# Changes to a minibinder against acylphosphatase

The target is acylphosphatase from Hyphomicrobiales.

Target sequence: MTQNGNKQTELFRFSGDVNKPDFLHWICHRANRLGLNGWVREDVSAKSIEVLASGPEELLDAMELGCSLGPITVWVEDVERYPHKSDSPVPNGFNILNPVD

Starting binder sequence: NKRIEKYIKANKKFFSLEEKFYDFLEEIRKNEGSKKDEEQFLQKIDSFLEEMEKILPEYKSAFLEEDEEFDEEEILKFKKKQ

A model of the two together, with the target as the first chain:
């Protein structure tokens, strides 16, 4: 953060038995503790959870690792992580968005 | 039943370690401004991430190898009884 000054924005997709309201709130809580900006939402047709997160790379790595295991109520089978090309501004704060199909 | 208990134990171990990571992160943010603190911050984060990365793949791989016929219903029943 203060040490590196640069932020990166990345898109994550977590697949498996993951489409649970508890997981969305769990992710949001962790992102706020890490100080990341972005959002999380359910992708119903893809049976996955999508996260856009912006912040220092080390904290994005921590986000990925925690979400890869998840709370005991979910089972994460696969994780995809991509650099995000900036077509839209990243919101301040971290929020839960409405699901997509 | 022993596989489910191993899963729950490893899950708790991982997140116990992660909570220490959050505690450390909060402490570093309170002490910002020191060059030594910045170097310790970077070194500690790298070390901590390394420890978490070692736990996650071994945990999932060992669990799946032990259960070729994965019983999602049994795990779900155990999780719901909590």
């Amino acid at each position: 953060m203060t040490q590196n000054g640069n932020k990166q924005t990345e898109l994550f997709r977590f697949s498996g038995d993951v489409n649970k309201p508890d997981f969305l709130h769990w992710i949001c809580h962790r992102a706020n503790r890490l100080g990341l900006n972005g959002w999380v939402r359910e992708d119903v047709s893809a049976k996955s959870i999508e996260v856009l997160a912006s912040g220092p790379e080390e904290l994005l790595d921590a986000m990925e690792l925690g979400c890869s295991l998840g709370p005991i109520t979910v089972w994460v089978e696969d994780v995809e992580r991509y650099p995000h090309k900036s077509d839209s501004p990243v919101p301040n704060g971290f929020n839960i968005l409405n699901p997509v199909d | 039943n022993k596989r489910i208990e191993k899963y729950i134990k490893a899950n708790k171990k991982f997140f116990s370690l992660e909570e220490k990571f959050y505690d450390f992160l909060e402490e570093i943010r309170k002490n910002e401004g020191s060059k030594k603190d910045e170097e310790q911050f970077l070194q500690k984060i790298d070390s901590f991430l390394e420890e978490m990365e070692k736990i996650l793949p071994e945990y999932k791989s060992a669990f799946l190898e032990e259960d070729e016929e994965f019983d999602e219903e049994e795990i779900l029943k155990f999780k719901k009884k909590q």

All structures and effects on binding described here are computed predictions, not laboratory measurements.

## N11R

N11R is predicted to stabilize the complex greatly. In the binder's first helix, N11 only grazes target L69 and G70. The longer arginine hydrogen-bonds to the backbone of G70 and lies against I72, both in a target loop. Anchoring this loop probably outweighs the few contacts lost elsewhere. This mutant becomes the parent sequence, the best design so far and the basis for further changes.

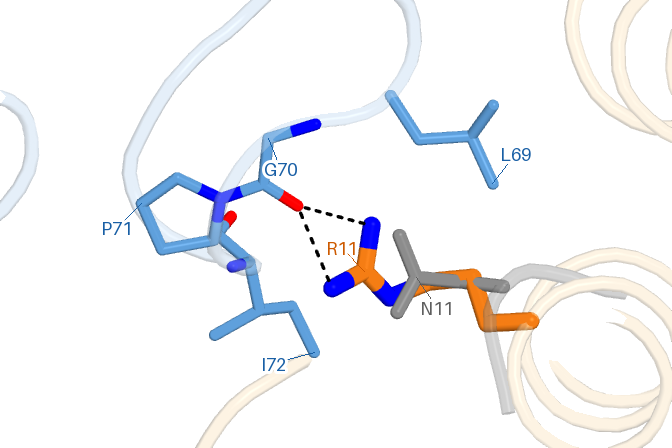
N11R beside target L69, G70, P71 and I72, with the old side chain in gray, the new one in orange and target residues in blue. Only one of the repeated predictions is pictured each time, with dashes for its possible hydrogen bonds; only those that persist from model to model count as bonds in the text.

## R11Y

R11Y is computed to be highly unfavorable. Tyrosine rests on target L69 but gives up the G70 hydrogen bond and the I72 contact. One turn along the helix, binder F15 also loses its packing against target W26, R30 and L69. A rigid ring may fit poorly here and disturb its neighbor. The parent sequence keeps R11.

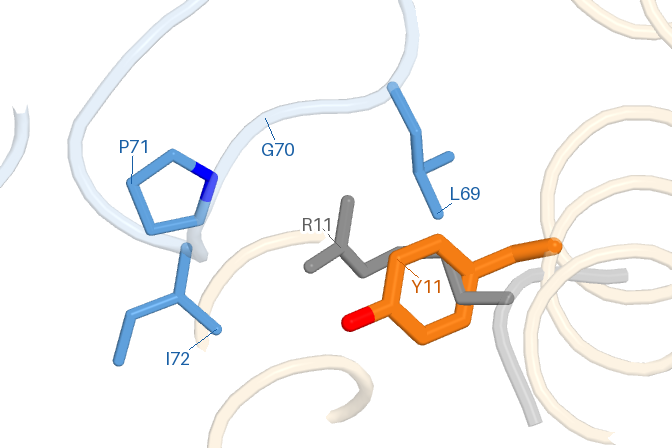
R11Y with target residues L69 through I72.

## R11W + Y22M + M52N + E53V

Together, R11W + Y22M + M52N + E53V are predicted to destabilize the complex severely. In the parent sequence, R11 holds the target's G70 loop, Y22 lies against target R33 and L34, and M52 and E53 sit by target L65, the methionine only just touching it. The mutant has no reliable modelled placement, so its contacts cannot be read and no single change can be blamed. All four are discarded.

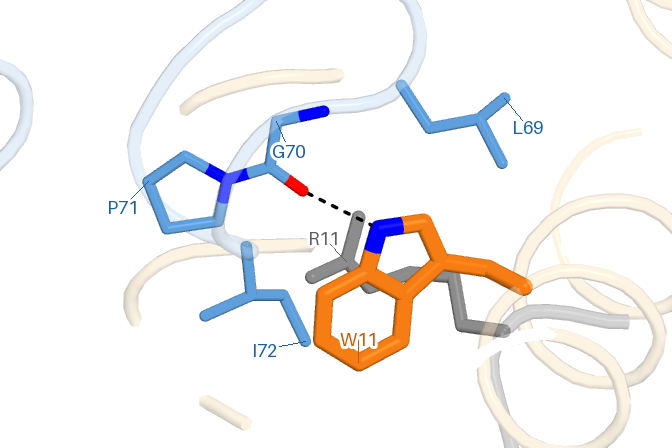
R11W near target L69, G70, P71 and I72.

## R11K + R29Q + I45R + F63L

The combination R11K + R29Q + I45R + F63L is computed to be very unfavorable. It alters the R11 anchor, R29's hydrogen bonds to the backbone of target R33 and L34, I45's packing on target E58, and F63's on target W75. The binding position is again uncertain, leaving open whether lysine alone could stand in for R11. The parent sequence is unchanged.

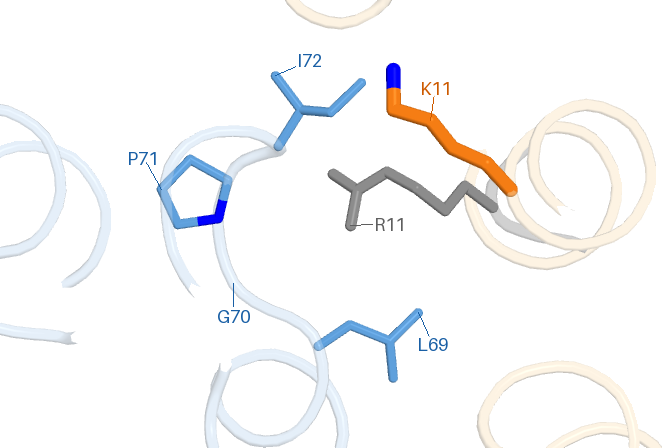
R11K by target L69 through I72, with the mutant laid onto the earlier design's pose.

## L42I

L42I is computed to be about neutral. In the binder's second helix, leucine brushes target E58, and isoleucine packs against it more fully. The two side chains match in size and hydrophobicity, and the extra contact with an acidic residue appears to be worth little. L42 stays.

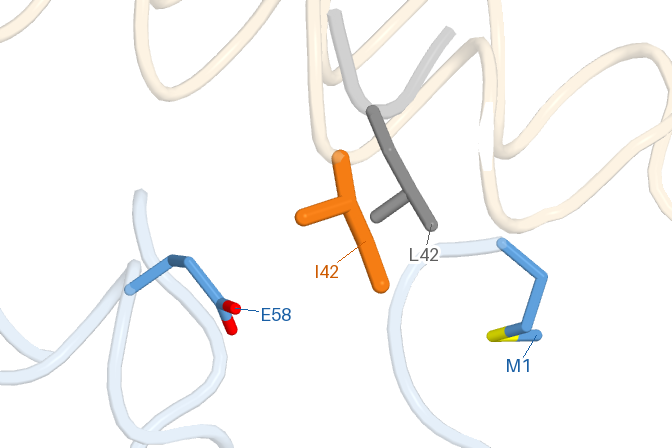
L42I with target M1 and E58.

## E18L

A large destabilization of the complex is predicted for E18L. Binder E18, in the first helix, forms a salt bridge with target R30. Leucine cannot pair with that charge, and the mutant finds no dependable placement on the target. As this is the only change, the salt bridge is likely important for positioning the binder. E18 is retained.

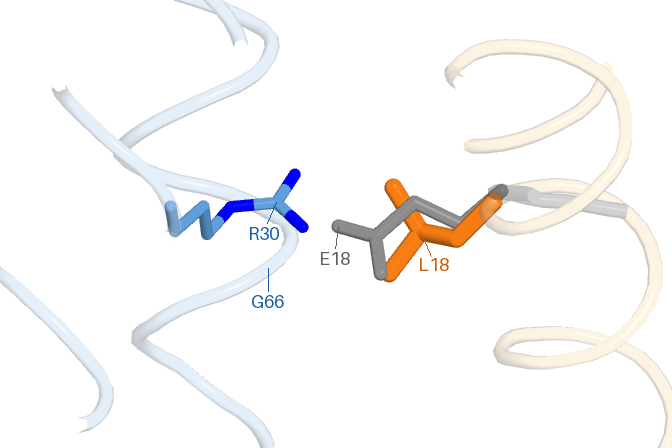
E18L alongside target R30 and G66.

## E19W

E19W is computed to be unfavorable. Binder E19 pairs with another arginine on the same target helix, R33, whereas tryptophan makes no lasting contact with the target. Binder L49 also shifts its packing from target L65 to D61. The likely cost is a salt bridge lost with nothing in its place, though the penalty is smaller than for E18L. The parent sequence keeps E19.

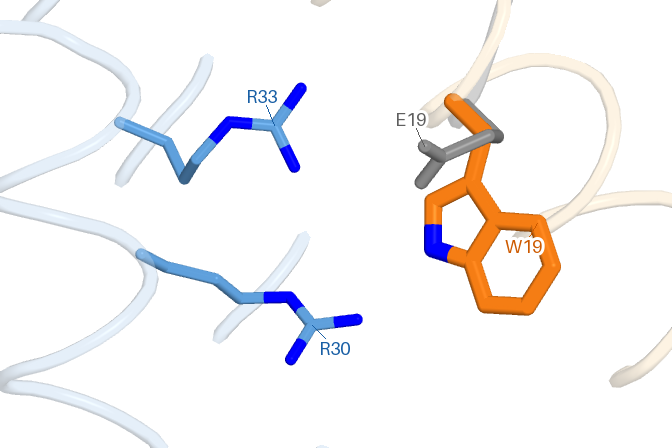
E19W near target R30 and R33.

## D23E

D23E is predicted to leave the stability of the complex essentially unchanged. D23, in the binder's first helix, has no consistent target partner, and the longer glutamate only just reaches target R33. Binder E26 gains a salt bridge with R33 as well, but that arginine already pairs with binder E19, so more acid nearby may add little. The change is not kept.

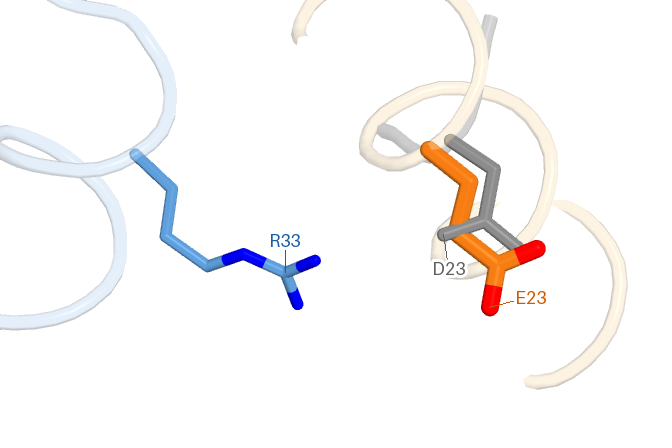
D23E next to target R33.

## E72F

The computed effect of E72F is roughly neutral. E72, in the binder's third helix, lies near the like charge of target D17. Phenylalanine removes that pairing and packs against target W75. However, binder F70 loses its own W75 contact and binder L49 leaves target L65, so gains and losses may cancel. E72 remains.

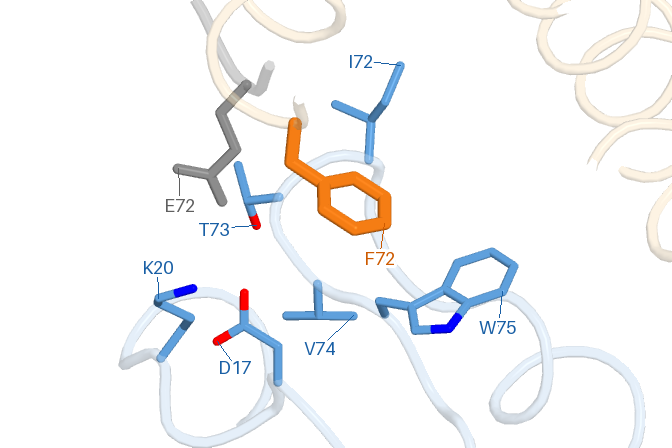
E72F with target residues including D17 and W75.

## F15W

F15W is predicted to destabilize the complex substantially. From the first helix, binder F15 touches target W26, R30 and L69, spanning two helices. Tryptophan keeps the first two contacts but loses L69. Farther away, binder F70 and K79 come off target W75 and I72. The larger ring may be too bulky to seat in this space, and the mutant is dropped.

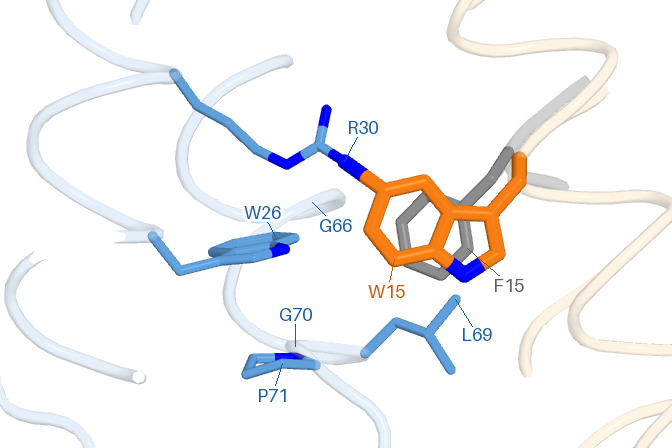
F15W among target residues including W26, R30 and L69.

## F63K

F63K is computed to be favorable. F63, in the binder's second helix, rests on W75 in a target strand. Lysine preserves that packing and adds a salt bridge to target E77. It plausibly suits the site because its hydrocarbon stem can lie along the ring while its charged tip reaches the acid. Binder L56 also gains contact with target L65, and binder Y59 hydrogen-bonds to the backbone of target L69. K63 joins R11 in the parent sequence.

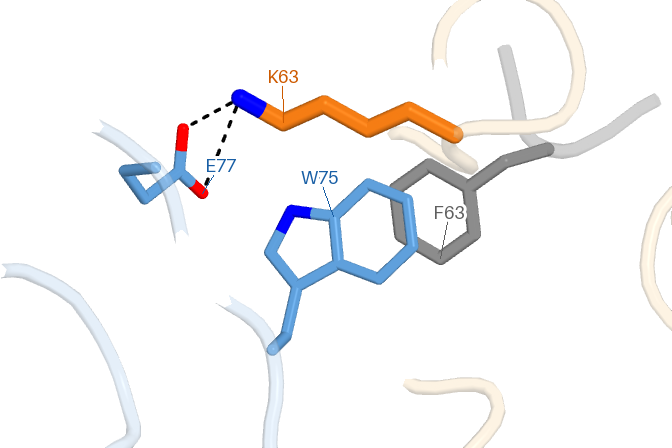
F63K beside target W75 and E77.

## R11W

On its own, R11W is predicted to destabilize the complex strongly. Tryptophan keeps the hydrogen bond to the backbone of target G70, still touches I72 and adds P71, so the local contacts do not explain the result. Elsewhere, binder K63 loses its salt bridge to target E77 and binder Y59 leaves target W75, while binder D23 and E26 gain bridges to target R33. Taken with R11Y, this suggests that arginine's flexibility or charge matters beyond the hydrogen bond. R11 stays.

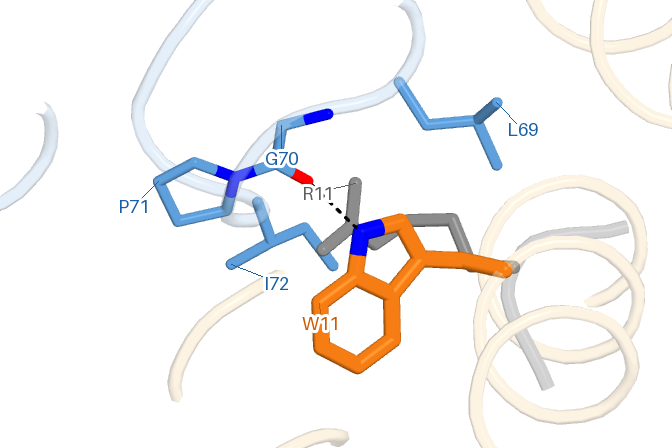
R11W against target G70, P71 and I72.

## D46R

D46R is predicted to stabilize the complex. In the binder's second helix, D46 sits close to target E58, putting two negative charges together. Arginine turns that repulsion into a salt bridge, the probable source of the gain. Binder K63 also picks up a backbone hydrogen bond to target V76, although binder L56 and Y59 lose some contacts around target L65 and L69. R46 is carried into the parent sequence.

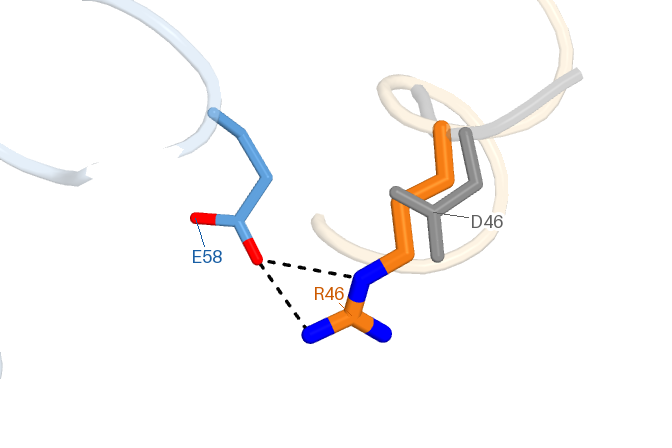
D46R facing target E58.

## Y22F

Y22F is computed to be neither favorable nor unfavorable. Both rings pack from the binder's first helix against target R30, R33 and L34, and binder L25 gains contact with target L34. The ring seems to do the work here, with the hydroxyl dispensable. The parent sequence keeps Y22.

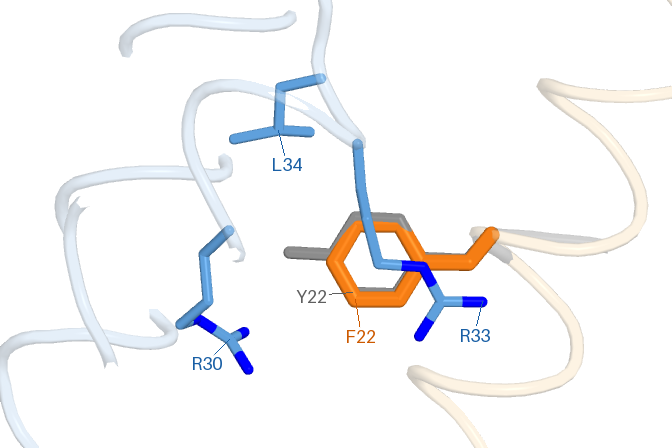
Y22F with target R30, R33 and L34.

## I8V + F15L + Y22F + E53A

As a set, I8V + F15L + Y22F + E53A is computed to be favorable. Binder I8 only skims target I72, and valine makes no persistent contact. L15 still spans target W26 and L69 but gives up R30, against which binder E18 now packs. F22 retains the tyrosine's contacts, and A53 touches target L65 as the glutamate did. Binder R11 extends its packing to target L69 and P71, while K63 loses its hydrogen bond to target V76.

All four side chains are smaller, which may let the binder settle more snugly. Y22F was neutral alone and the others have no individual test, so the credit belongs to the group. All four enter the parent sequence.

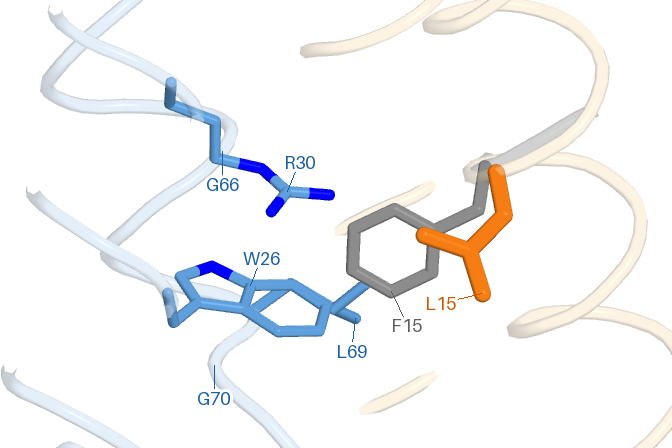
F15L among target residues including W26, R30 and L69.

## F14V

The complex is predicted to be greatly destabilized by F14V. In the binder's first helix, F14 covers target L65, G66 and L69, whereas valine reaches only L69. Glycine has no side chain, so G66 likely leaves a hollow that a ring can fill and valine cannot. The loss spreads along the helix: binder L15 leaves target W26, E18 stops packing on target R30, and E19 loses its salt bridge to target R33. F14 is retained.

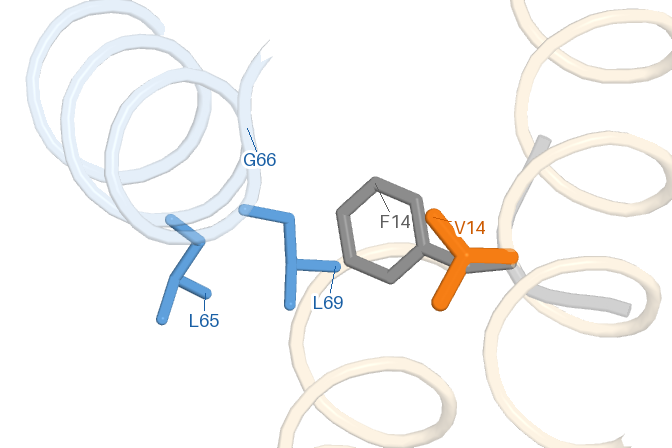
F14V over target L65, G66 and L69.

## I8V + N11R + F15L + Y22F + D46R + E53A + F63K

The best design overall carries these seven changes. It is computed to be far more favorable than the starting binder, and its interface is modelled with confidence.

Final binder sequence: NKRIEKYVKARKKFLSLEEKFFDFLEEIRKNEGSKKDEEQFLQKIRSFLEEMAKILPEYKSAKLEEDEEFDEEEILKFKKKQ

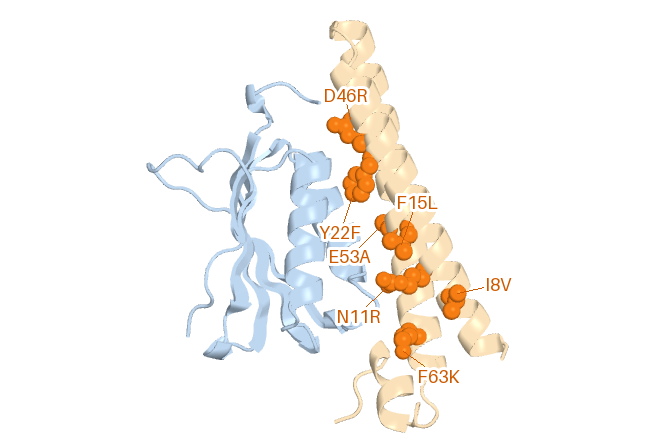
The final complex, with the target in pale blue, the binder in pale orange and side chains that differ from the start as orange spheres.

## What the predictions favor on this target

The predictions favor a hydrophobic center over target A62, L65, G66 and L69. Binder position 14 does much better with phenylalanine than with valine, and F21, L49, M52, L56 and Y59 surround it, though they are not tested individually. Position 15 accepts phenylalanine or, within the combined mutant, leucine between target W26 and L69. Position 22 takes either tyrosine or phenylalanine against target R30, R33 and L34.

Around that center, the predictions favor arginine at binder position 11 to hold the target's G70 loop, and charges that complement the target: glutamates at 18 and 19 for R30 and R33, and arginine at 46 for E58. Lysine is preferred at 63, where it packs on target W75, although its salt bridge to E77 is not among the final design's contacts.

The changes to avoid, by these predictions, are tyrosine or tryptophan at binder position 11, valine at 14, tryptophan at 15, hydrophobic replacements for the acids at 18 and 19, and an acid at 46. Extra peripheral contacts from positions 23, 42 and 72 bring no computed gain.